Scientist: This site on NADH dehydrogenase subunit E mixes aromatic and aliphatic side chains with charged ones, mostly on helices. How does a nanobody cover the greasy parts without stranding a charge? Here are the sequences.

Target: MKKFALGTVMALATVLSAGHASAQTALKDVAHVRDGIIAVGMAYEISEQCDSIRARLFRGYSYLQSLRSHASGLGFSDDEIDAYINDDAEKDRLEGIARAQLVALGAVADDSESYCAVGRAQIAANTRVGWLLR

Starting nanobody: QVQLQESGGGLVQPGGSLRLSCAASGRIGSNHLMSWFRQAPGKEREFVAVAESNGDSAFYADSVQGRFTVSRDDAKNTVYLQMNSLKPEDTAVYYCAITEFGILGSYYTYWGQGTQVTVSA

Computed backbone of the complex, before any changes:
Amino acid sequence: MKKFALGTVMALATVLSAGHASAQTALKDVAHVRDGIIAVGMAYEISEQCDSIRARLFRGYSYLQSLRSHASGLGFSDDEIDAYINDDAEKDRLEGIARAQLVALGAVADDSESYCAVGRAQIAANTRVGWLLR
Amino acid sequence: QVQLQESGGGLVQPGGSLRLSCAASGRIGSNHLMSWFRQAPGKEREFVAVAESNGDSAFYADSVQGRFTVSRDDAKNTVYLQMNSLKPEDTAVYYCAITEFGILGSYYTYWGQGTQVTVSA
């Protein structure tokens, strides 16, 4: 249970890191986290549009936990991270980016085979997206 | 909201077997992970096993590998935990959990109420 560590939020961090954690810009600007969420979104979309490709859900879950750990290591609190991942406007923005990247890779709306081709190419290249698929 | 109903717990002697079931009130499909966790008195809840959708991937805690088998029957919206070669240290409340994934890999986890498993001579 990943939530069981929340009782260890450091008071030391609140004196200095709260002020300096905000200097790391907003969580939306942390490339590792943003790009990771986009990759998960692309994999999810491929699995929804292509019947022959499945998402590796346990890998996806574990990978998302690693992104949370990365944000926490930069000084973001659990509340800040939760606020970010539950922000509907940010979700819509990242979804749009994910879909634009899929189009750039060859996905065509209403053409499920185009998504399968993208998915197979990602799997064969072992990209982050392909690593989340099978 | 998905509701989970666990069954199959009980008292068993060391070396015995039990099969836990967990029925979900909603449809279970390819976007769901179905998991078992357990909590012994005075200890933190710990992972036991997880089944991905149909057909293959199951993962286990080291302490149960080779003795426990997780399976799911999506047509019945049910996950099972077959527990063999039970030991006193397996005594715990066993919880079913379902993690539902959506757009951008967002997820939410539903928890059952738990079923007691007691392994004693």

Colleague: All structures and outcomes here are computed, with no experimental check. Numbering runs sequentially along each chain, without an antibody scheme. We change the nanobody and compare each variant with the current lead, initially the starting design.

Scientist: What does L33I + L104E do, in CDR1 and CDR3?

Colleague: It is predicted to diminish binding greatly. In the lead, L33 rests against the target's L57, F58 and Y61, and L104 against its K91, L94 and E95. The variant has no reliable pose. A glutamate near E95 could be repelled, but the altered branching at 33 may also matter.

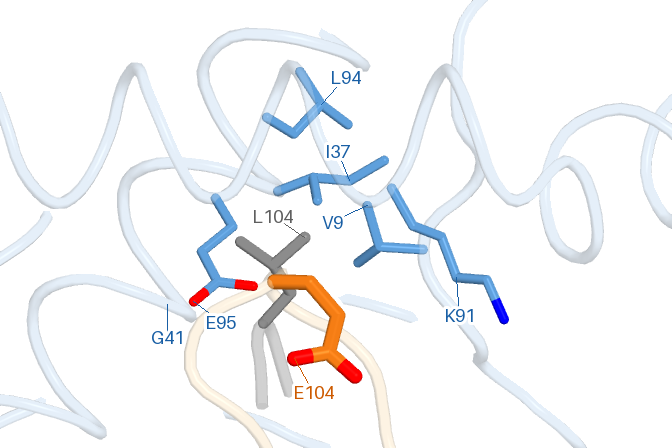
L104E near target K91, L94 and E95, with old side chains gray, new ones orange and target residues blue. These views use one predicted model apiece and draw its polar contacts as dashes; the text counts only contacts that most of the models share.

Scientist: And F101L + I103L, both in CDR3?

Colleague: A far poorer predicted binder. F101 normally meets the target's L57 and Y61, while I103 touches its E95. No dependable pose emerges. Leucine keeps the greasiness but lacks a flat ring, which may matter at 101, though neither change is isolated.

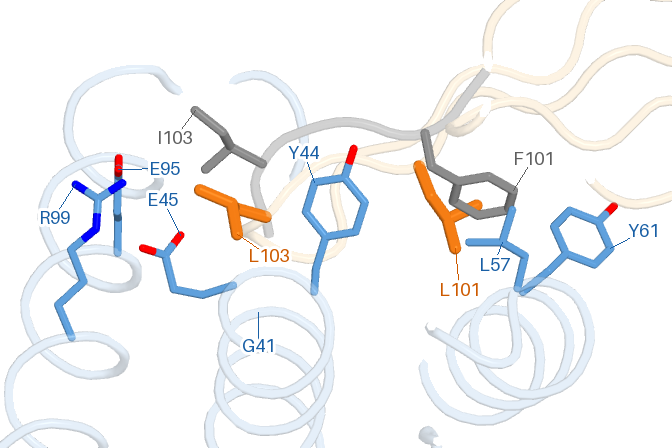
F101L + I103L amid target Y44, L57, Y61 and E95.

Scientist: What about G102N + I103Y in that loop?

Colleague: Predicted binding is essentially unchanged. Like the glycine, N102 only grazes the target's Y44. Y103 keeps the contact with target E95 and adds Y44 and E45, while binder E52 stops leaning on target F58. Touching more surface brings no net gain, so the lead stays.

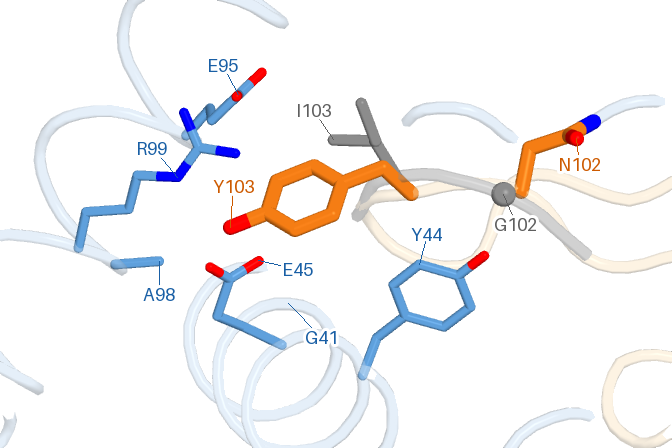
G102N + I103Y beside target Y44, E45 and E95.

Scientist: How does S53V + F101Y fare, in CDR2 and CDR3?

Colleague: The modelled interaction gets much weaker. S53 hardly reached the target's R54 and R134, whereas F101 lay against L57 and Y61. With the variant's placement uncertain, I can't separate the added hydroxyl from the branched valine.

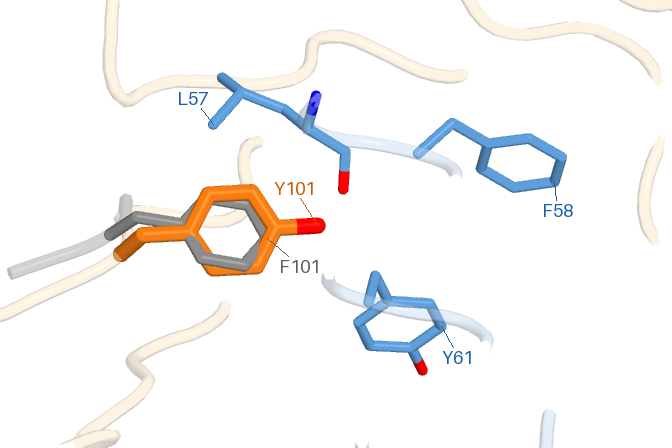
F101Y laid onto the earlier design's pose, with target L57, F58 and Y61.

Scientist: And F59Y + G105F, also in CDR2 and CDR3?

Colleague: Predicted binding holds about level. Y59 sits on the target's F58 as phenylalanine did. G105 merely brushed target V40 and L64; F105 engages both, plus Y44, L57 and G60. However, the pose shifts and binder Y107 loses target L64, perhaps offsetting that gain. Neither change is kept.

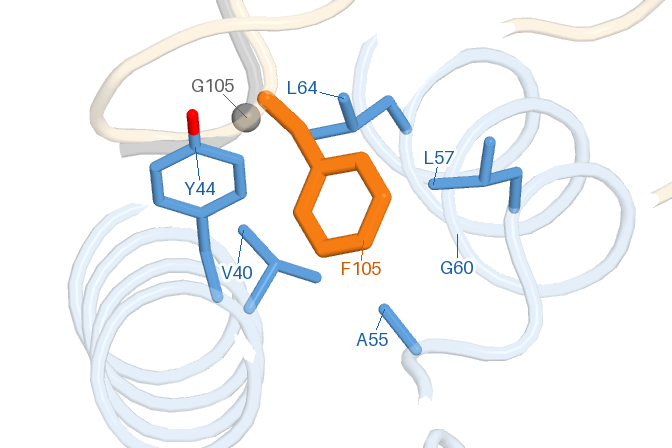
G105F among target V40, Y44, L57 and L64.

Scientist: What happens with V50L + E52L in CDR2?

Colleague: Predicted binding falls sharply, and no convincing pose remains. V50 and E52 both touched the target's F58. E52 also hydrogen-bonded to the backbone of L57 and F58 and formed a salt bridge with R134. Leucine can supply neither polar interaction, a plausible cause, although extra bulk at 50 could contribute.

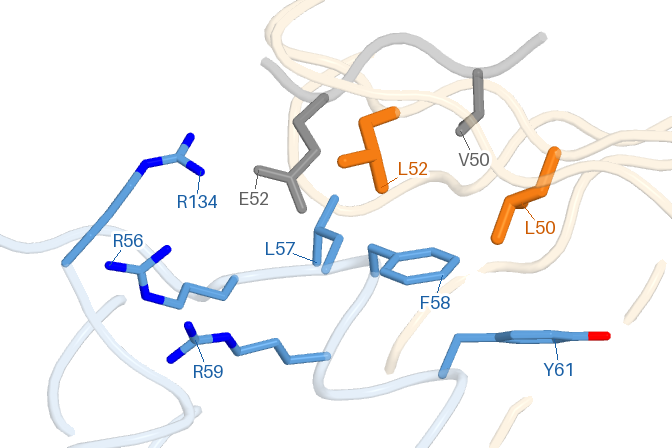
V50L + E52L near target L57, F58 and R134.

Scientist: What about F101H alone?

Colleague: That is a much poorer predicted binder, without a trustworthy pose. Histidine is still aromatic, but smaller and more polar. I infer that the target's L57 and Y61 prefer phenylalanine's larger nonpolar face.

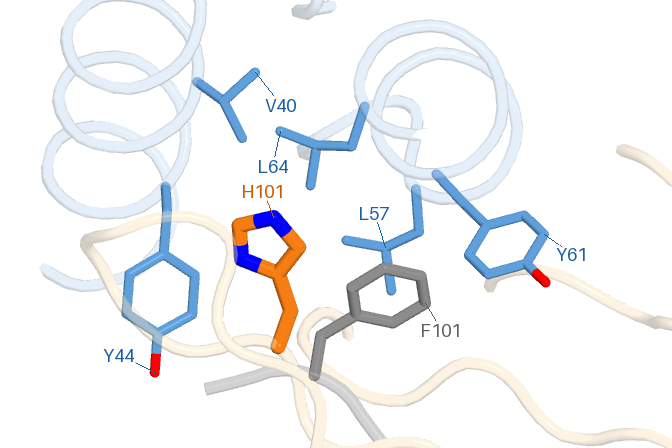
F101H beside target L57 and Y61.

Scientist: And Y107K, further along CDR3?

Colleague: It is predicted to diminish binding severely. Y107 lies against the target's Y61 and L64 and hydrogen-bonds to Q65. The variant finds no settled position. Lysine can donate hydrogen bonds, but a flexible, charged chain probably cannot replace the ring.

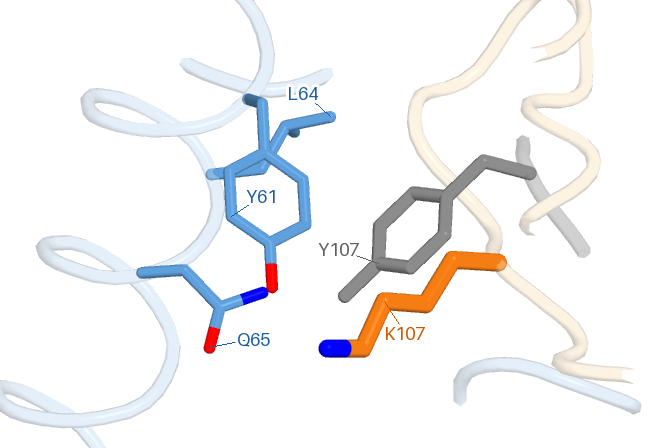
Y107K near target Y61, L64 and Q65.

Scientist: How about D56N in CDR2 with it, as D56N + Y107Q?

Colleague: The modelled interaction becomes far weaker, with no reliable pose. D56 loses the charge behind its salt bridge to target R134, and position 107 loses the ring that met Y61 and L64. Either loss could be responsible.

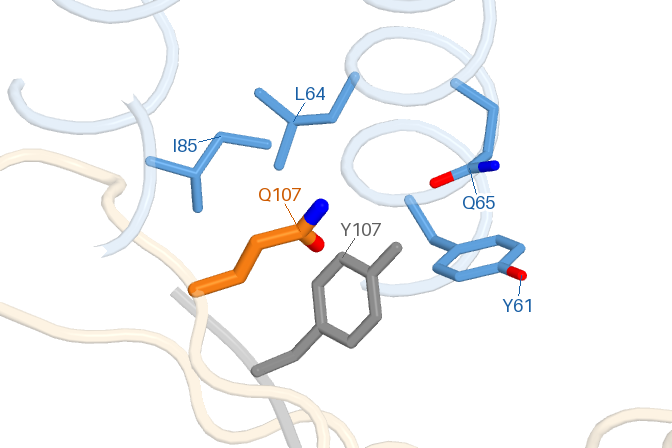
Y107Q with target Y61, L64 and Q65.

Scientist: What does I103P do in CDR3?

Colleague: It is predicted to boost binding, and becomes the current lead. Isoleucine touched the target's E95; proline instead rests on Y44. The pose shifts, and binder E52 gives up packing against target F58. Proline restricts the backbone, so it may hold the loop in a useful shape while presenting its ring to Y44.

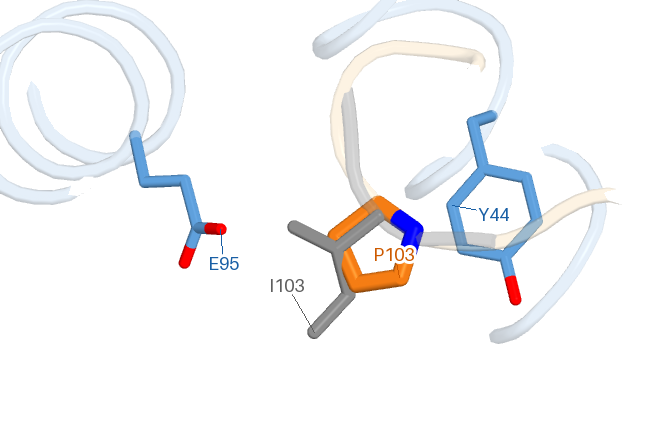
I103P with target Y44 and E95.

Scientist: With that proline in place, what about E52Y?

Colleague: Predicted binding drops steeply, and the pose is uncertain. In this lead, E52 touches the target's R56 and retains its backbone hydrogen bonds and R134 salt bridge. A bulky, neutral tyrosine seems unable to stand in for that carboxylate.

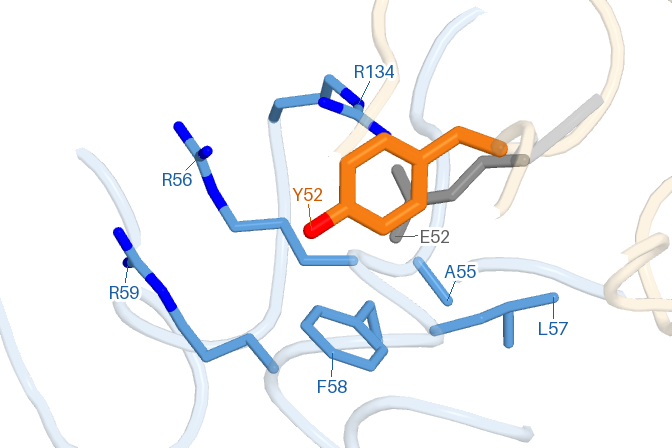
E52Y laid onto the earlier design's pose, with target R56, L57, F58 and R134.

Scientist: And S30I + F101I, in CDR1 and CDR3?

Colleague: A far poorer predicted binder, lacking a credible pose. S30 only skimmed the target's L57, while F101 covered L57 and Y61. Losing the ring is the likelier explanation, though the change at 30 isn't ruled out.

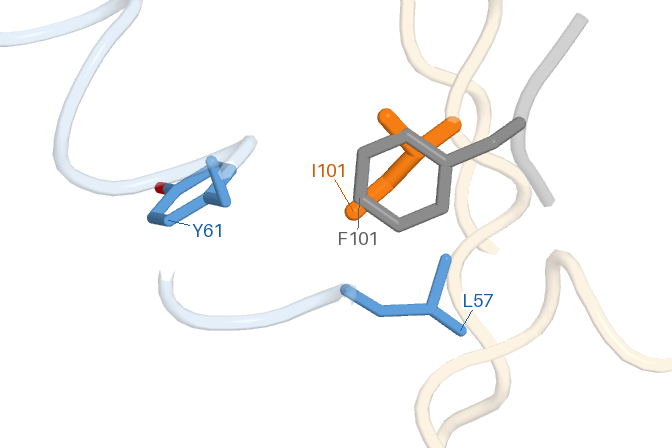
F101I next to target L57 and Y61.

Scientist: What does F101Y do by itself?

Colleague: The modelled interaction gets much weaker. Y101 keeps target L57 but trades Y61 for Y44, adding a backbone hydrogen bond there. In the shifted pose, the binder's L33 and E52 pick up target Y61 and F58, but E52 loses R56, S57 its hydrogen bond to R134, and L104 its contact with I37. Apparently even one added hydroxyl upsets the fit.

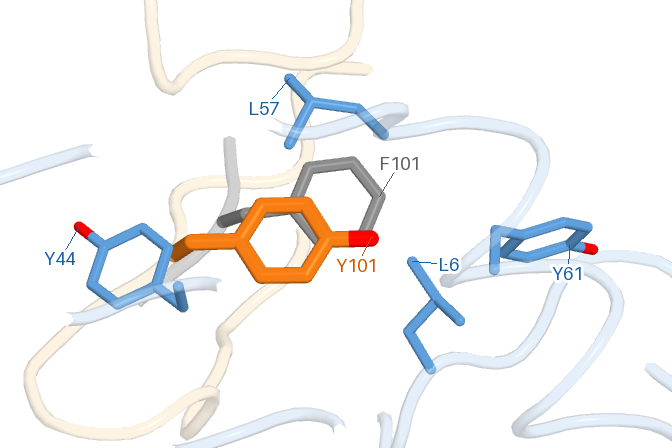
F101Y among target Y44, L57 and Y61.

Scientist: How does N31L + E100V fare, in CDR1 and CDR3?

Colleague: It is a better predicted binder and becomes the current lead. N31 scarcely reached the target's E48 and L57; L31 nestles against Y44 and L57. Position 100 has no steady contact before or after. As the pose shifts, binder L33 gains target Y61, E52 swaps R56 for L57, and N54 hydrogen-bonds to the backbone of target A55. Leucine suits that nonpolar patch, but valine could help indirectly.

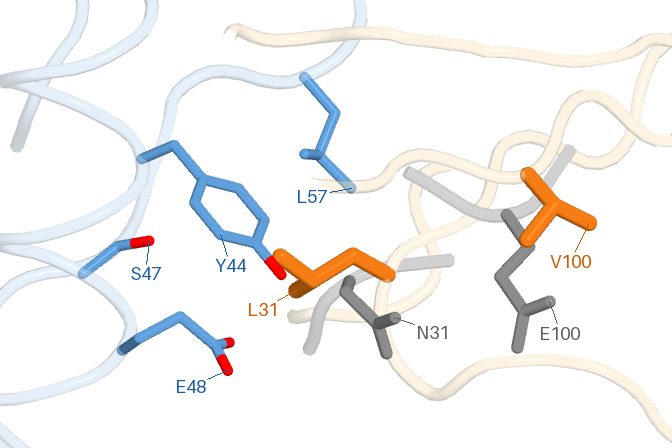
N31L + E100V, with target Y44, E48 and L57.

Scientist: What about E52L alone on this lead?

Colleague: It is predicted to diminish binding drastically, leaving no dependable pose. Leucine might still touch the target's L57, but cannot bond to the L57 and F58 backbone or pair with R134. With V50 intact, this points to the glutamate's polar interactions.

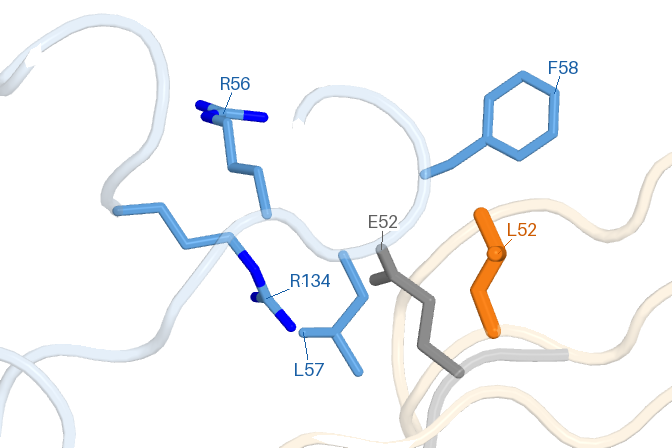
E52L near target L57, F58 and R134.

Scientist: And L31N + Y108R, in CDR1 and CDR3?

Colleague: The modelled interaction gets weaker. N31 hydrogen-bonds to the target's E48 in place of leucine's packing on Y44 and L57. Neither residue at 108 makes steady contact. The pose moves: binder D56 gains a salt bridge to target R134, but L33 loses Y61, and N54 loses A55 and L57. The new polar contacts seem insufficient compensation, though the arginine may share responsibility.

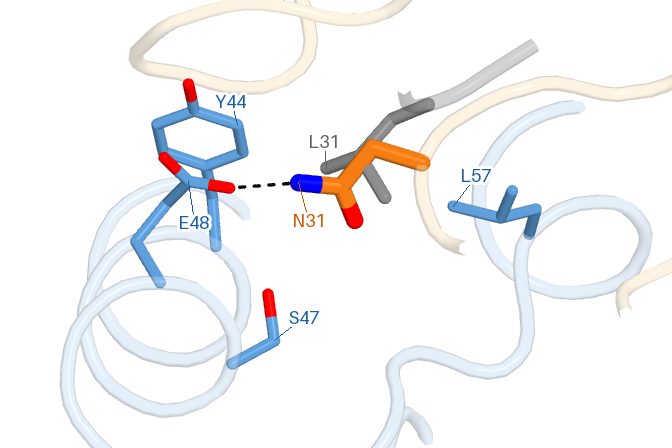
L31N beside target Y44, E48 and L57.

Scientist: What does L31F do?

Colleague: It gives a poorer predicted binder. Phenylalanine keeps the target's Y44 and L57 and adds S47 and E48. Meanwhile, binder F101 gains target Y44 and P103 loses it. The larger ring may disturb how the neighbouring side chains share that tyrosine.

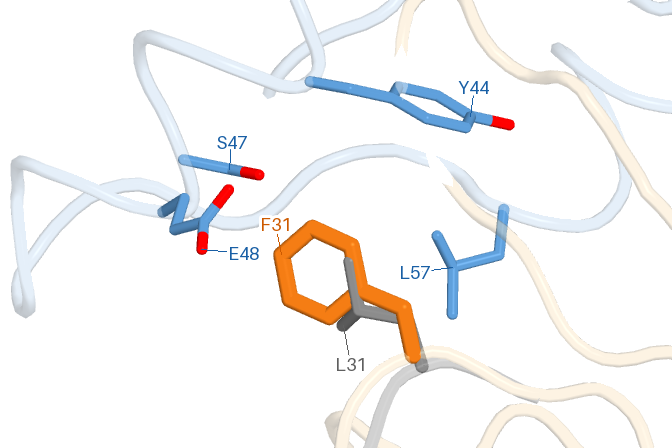
F31 replacing leucine, amid target Y44, S47, E48 and L57.

Scientist: And L33V + Y107L, in CDR1 and CDR3?

Colleague: Predicted binding is greatly diminished, with no well-defined pose. L33 reached the target's L57, F58 and Y61, and Y107 its Y61, L64 and Q65. Valine is shorter, and leucine lacks both ring and hydroxyl, so either change could loosen the packing around Y61.

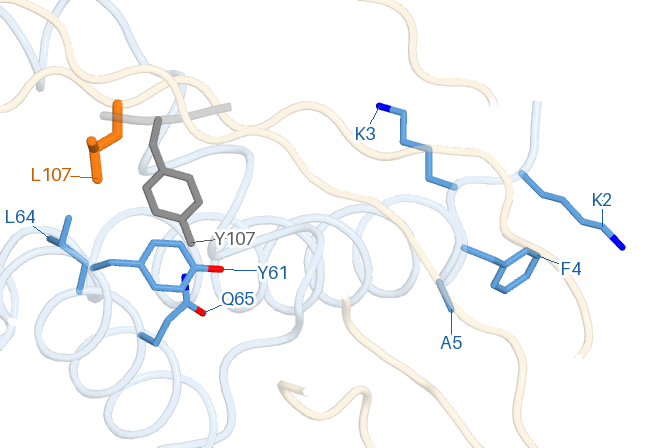
Y107L near target Y61, L64 and Q65.

Scientist: Which design comes out best overall?

Colleague: The one carrying N31L + E100V + I103P, a far better predicted binder than the start, with a confidently modelled interface.

Its sequence: QVQLQESGGGLVQPGGSLRLSCAASGRIGSLHLMSWFRQAPGKEREFVAVAESNGDSAFYADSVQGRFTVSRDDAKNTVYLQMNSLKPEDTAVYYCAITVFGPLGSYYTYWGQGTQVTVSA

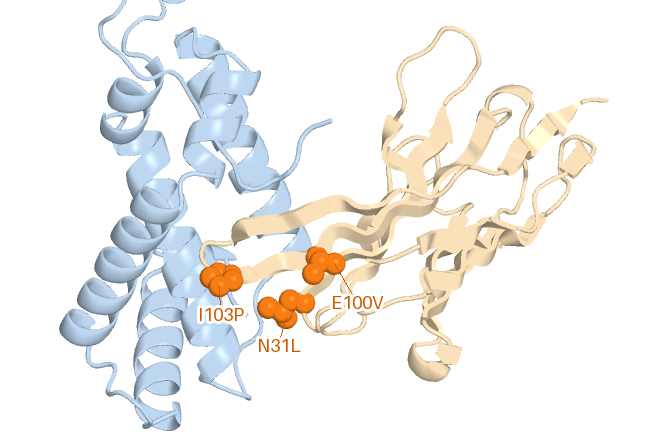
The final complex, with target pale blue, binder pale orange and side chains that differ from the start as orange spheres.

Scientist: So what does this target want from a binder?

Colleague: The predictions favor closely fitted nonpolar side chains around the target's Y44, L57, F58 and Y61. That means phenylalanine at binder position 101, leucine at 31 and proline at 103. Binder L33 joins that cluster, F47, V50 and F59 surround target F58, and L104 reaches target I37, K91, L94 and E95, though none of these is tested alone.

They also favor two binder residues with polar roles: E52, which meets the target's backbone and R134, and Y107, which combines ring packing with a hydrogen bond to target Q65. The changes to avoid are removing the carboxylate at 52, replacing either F101 or Y107, and enlarging L31 to phenylalanine. Extra bulk at 103 or 105 adds contacts without improving predicted binding in the pairs tried, so fit appears to matter more than coverage.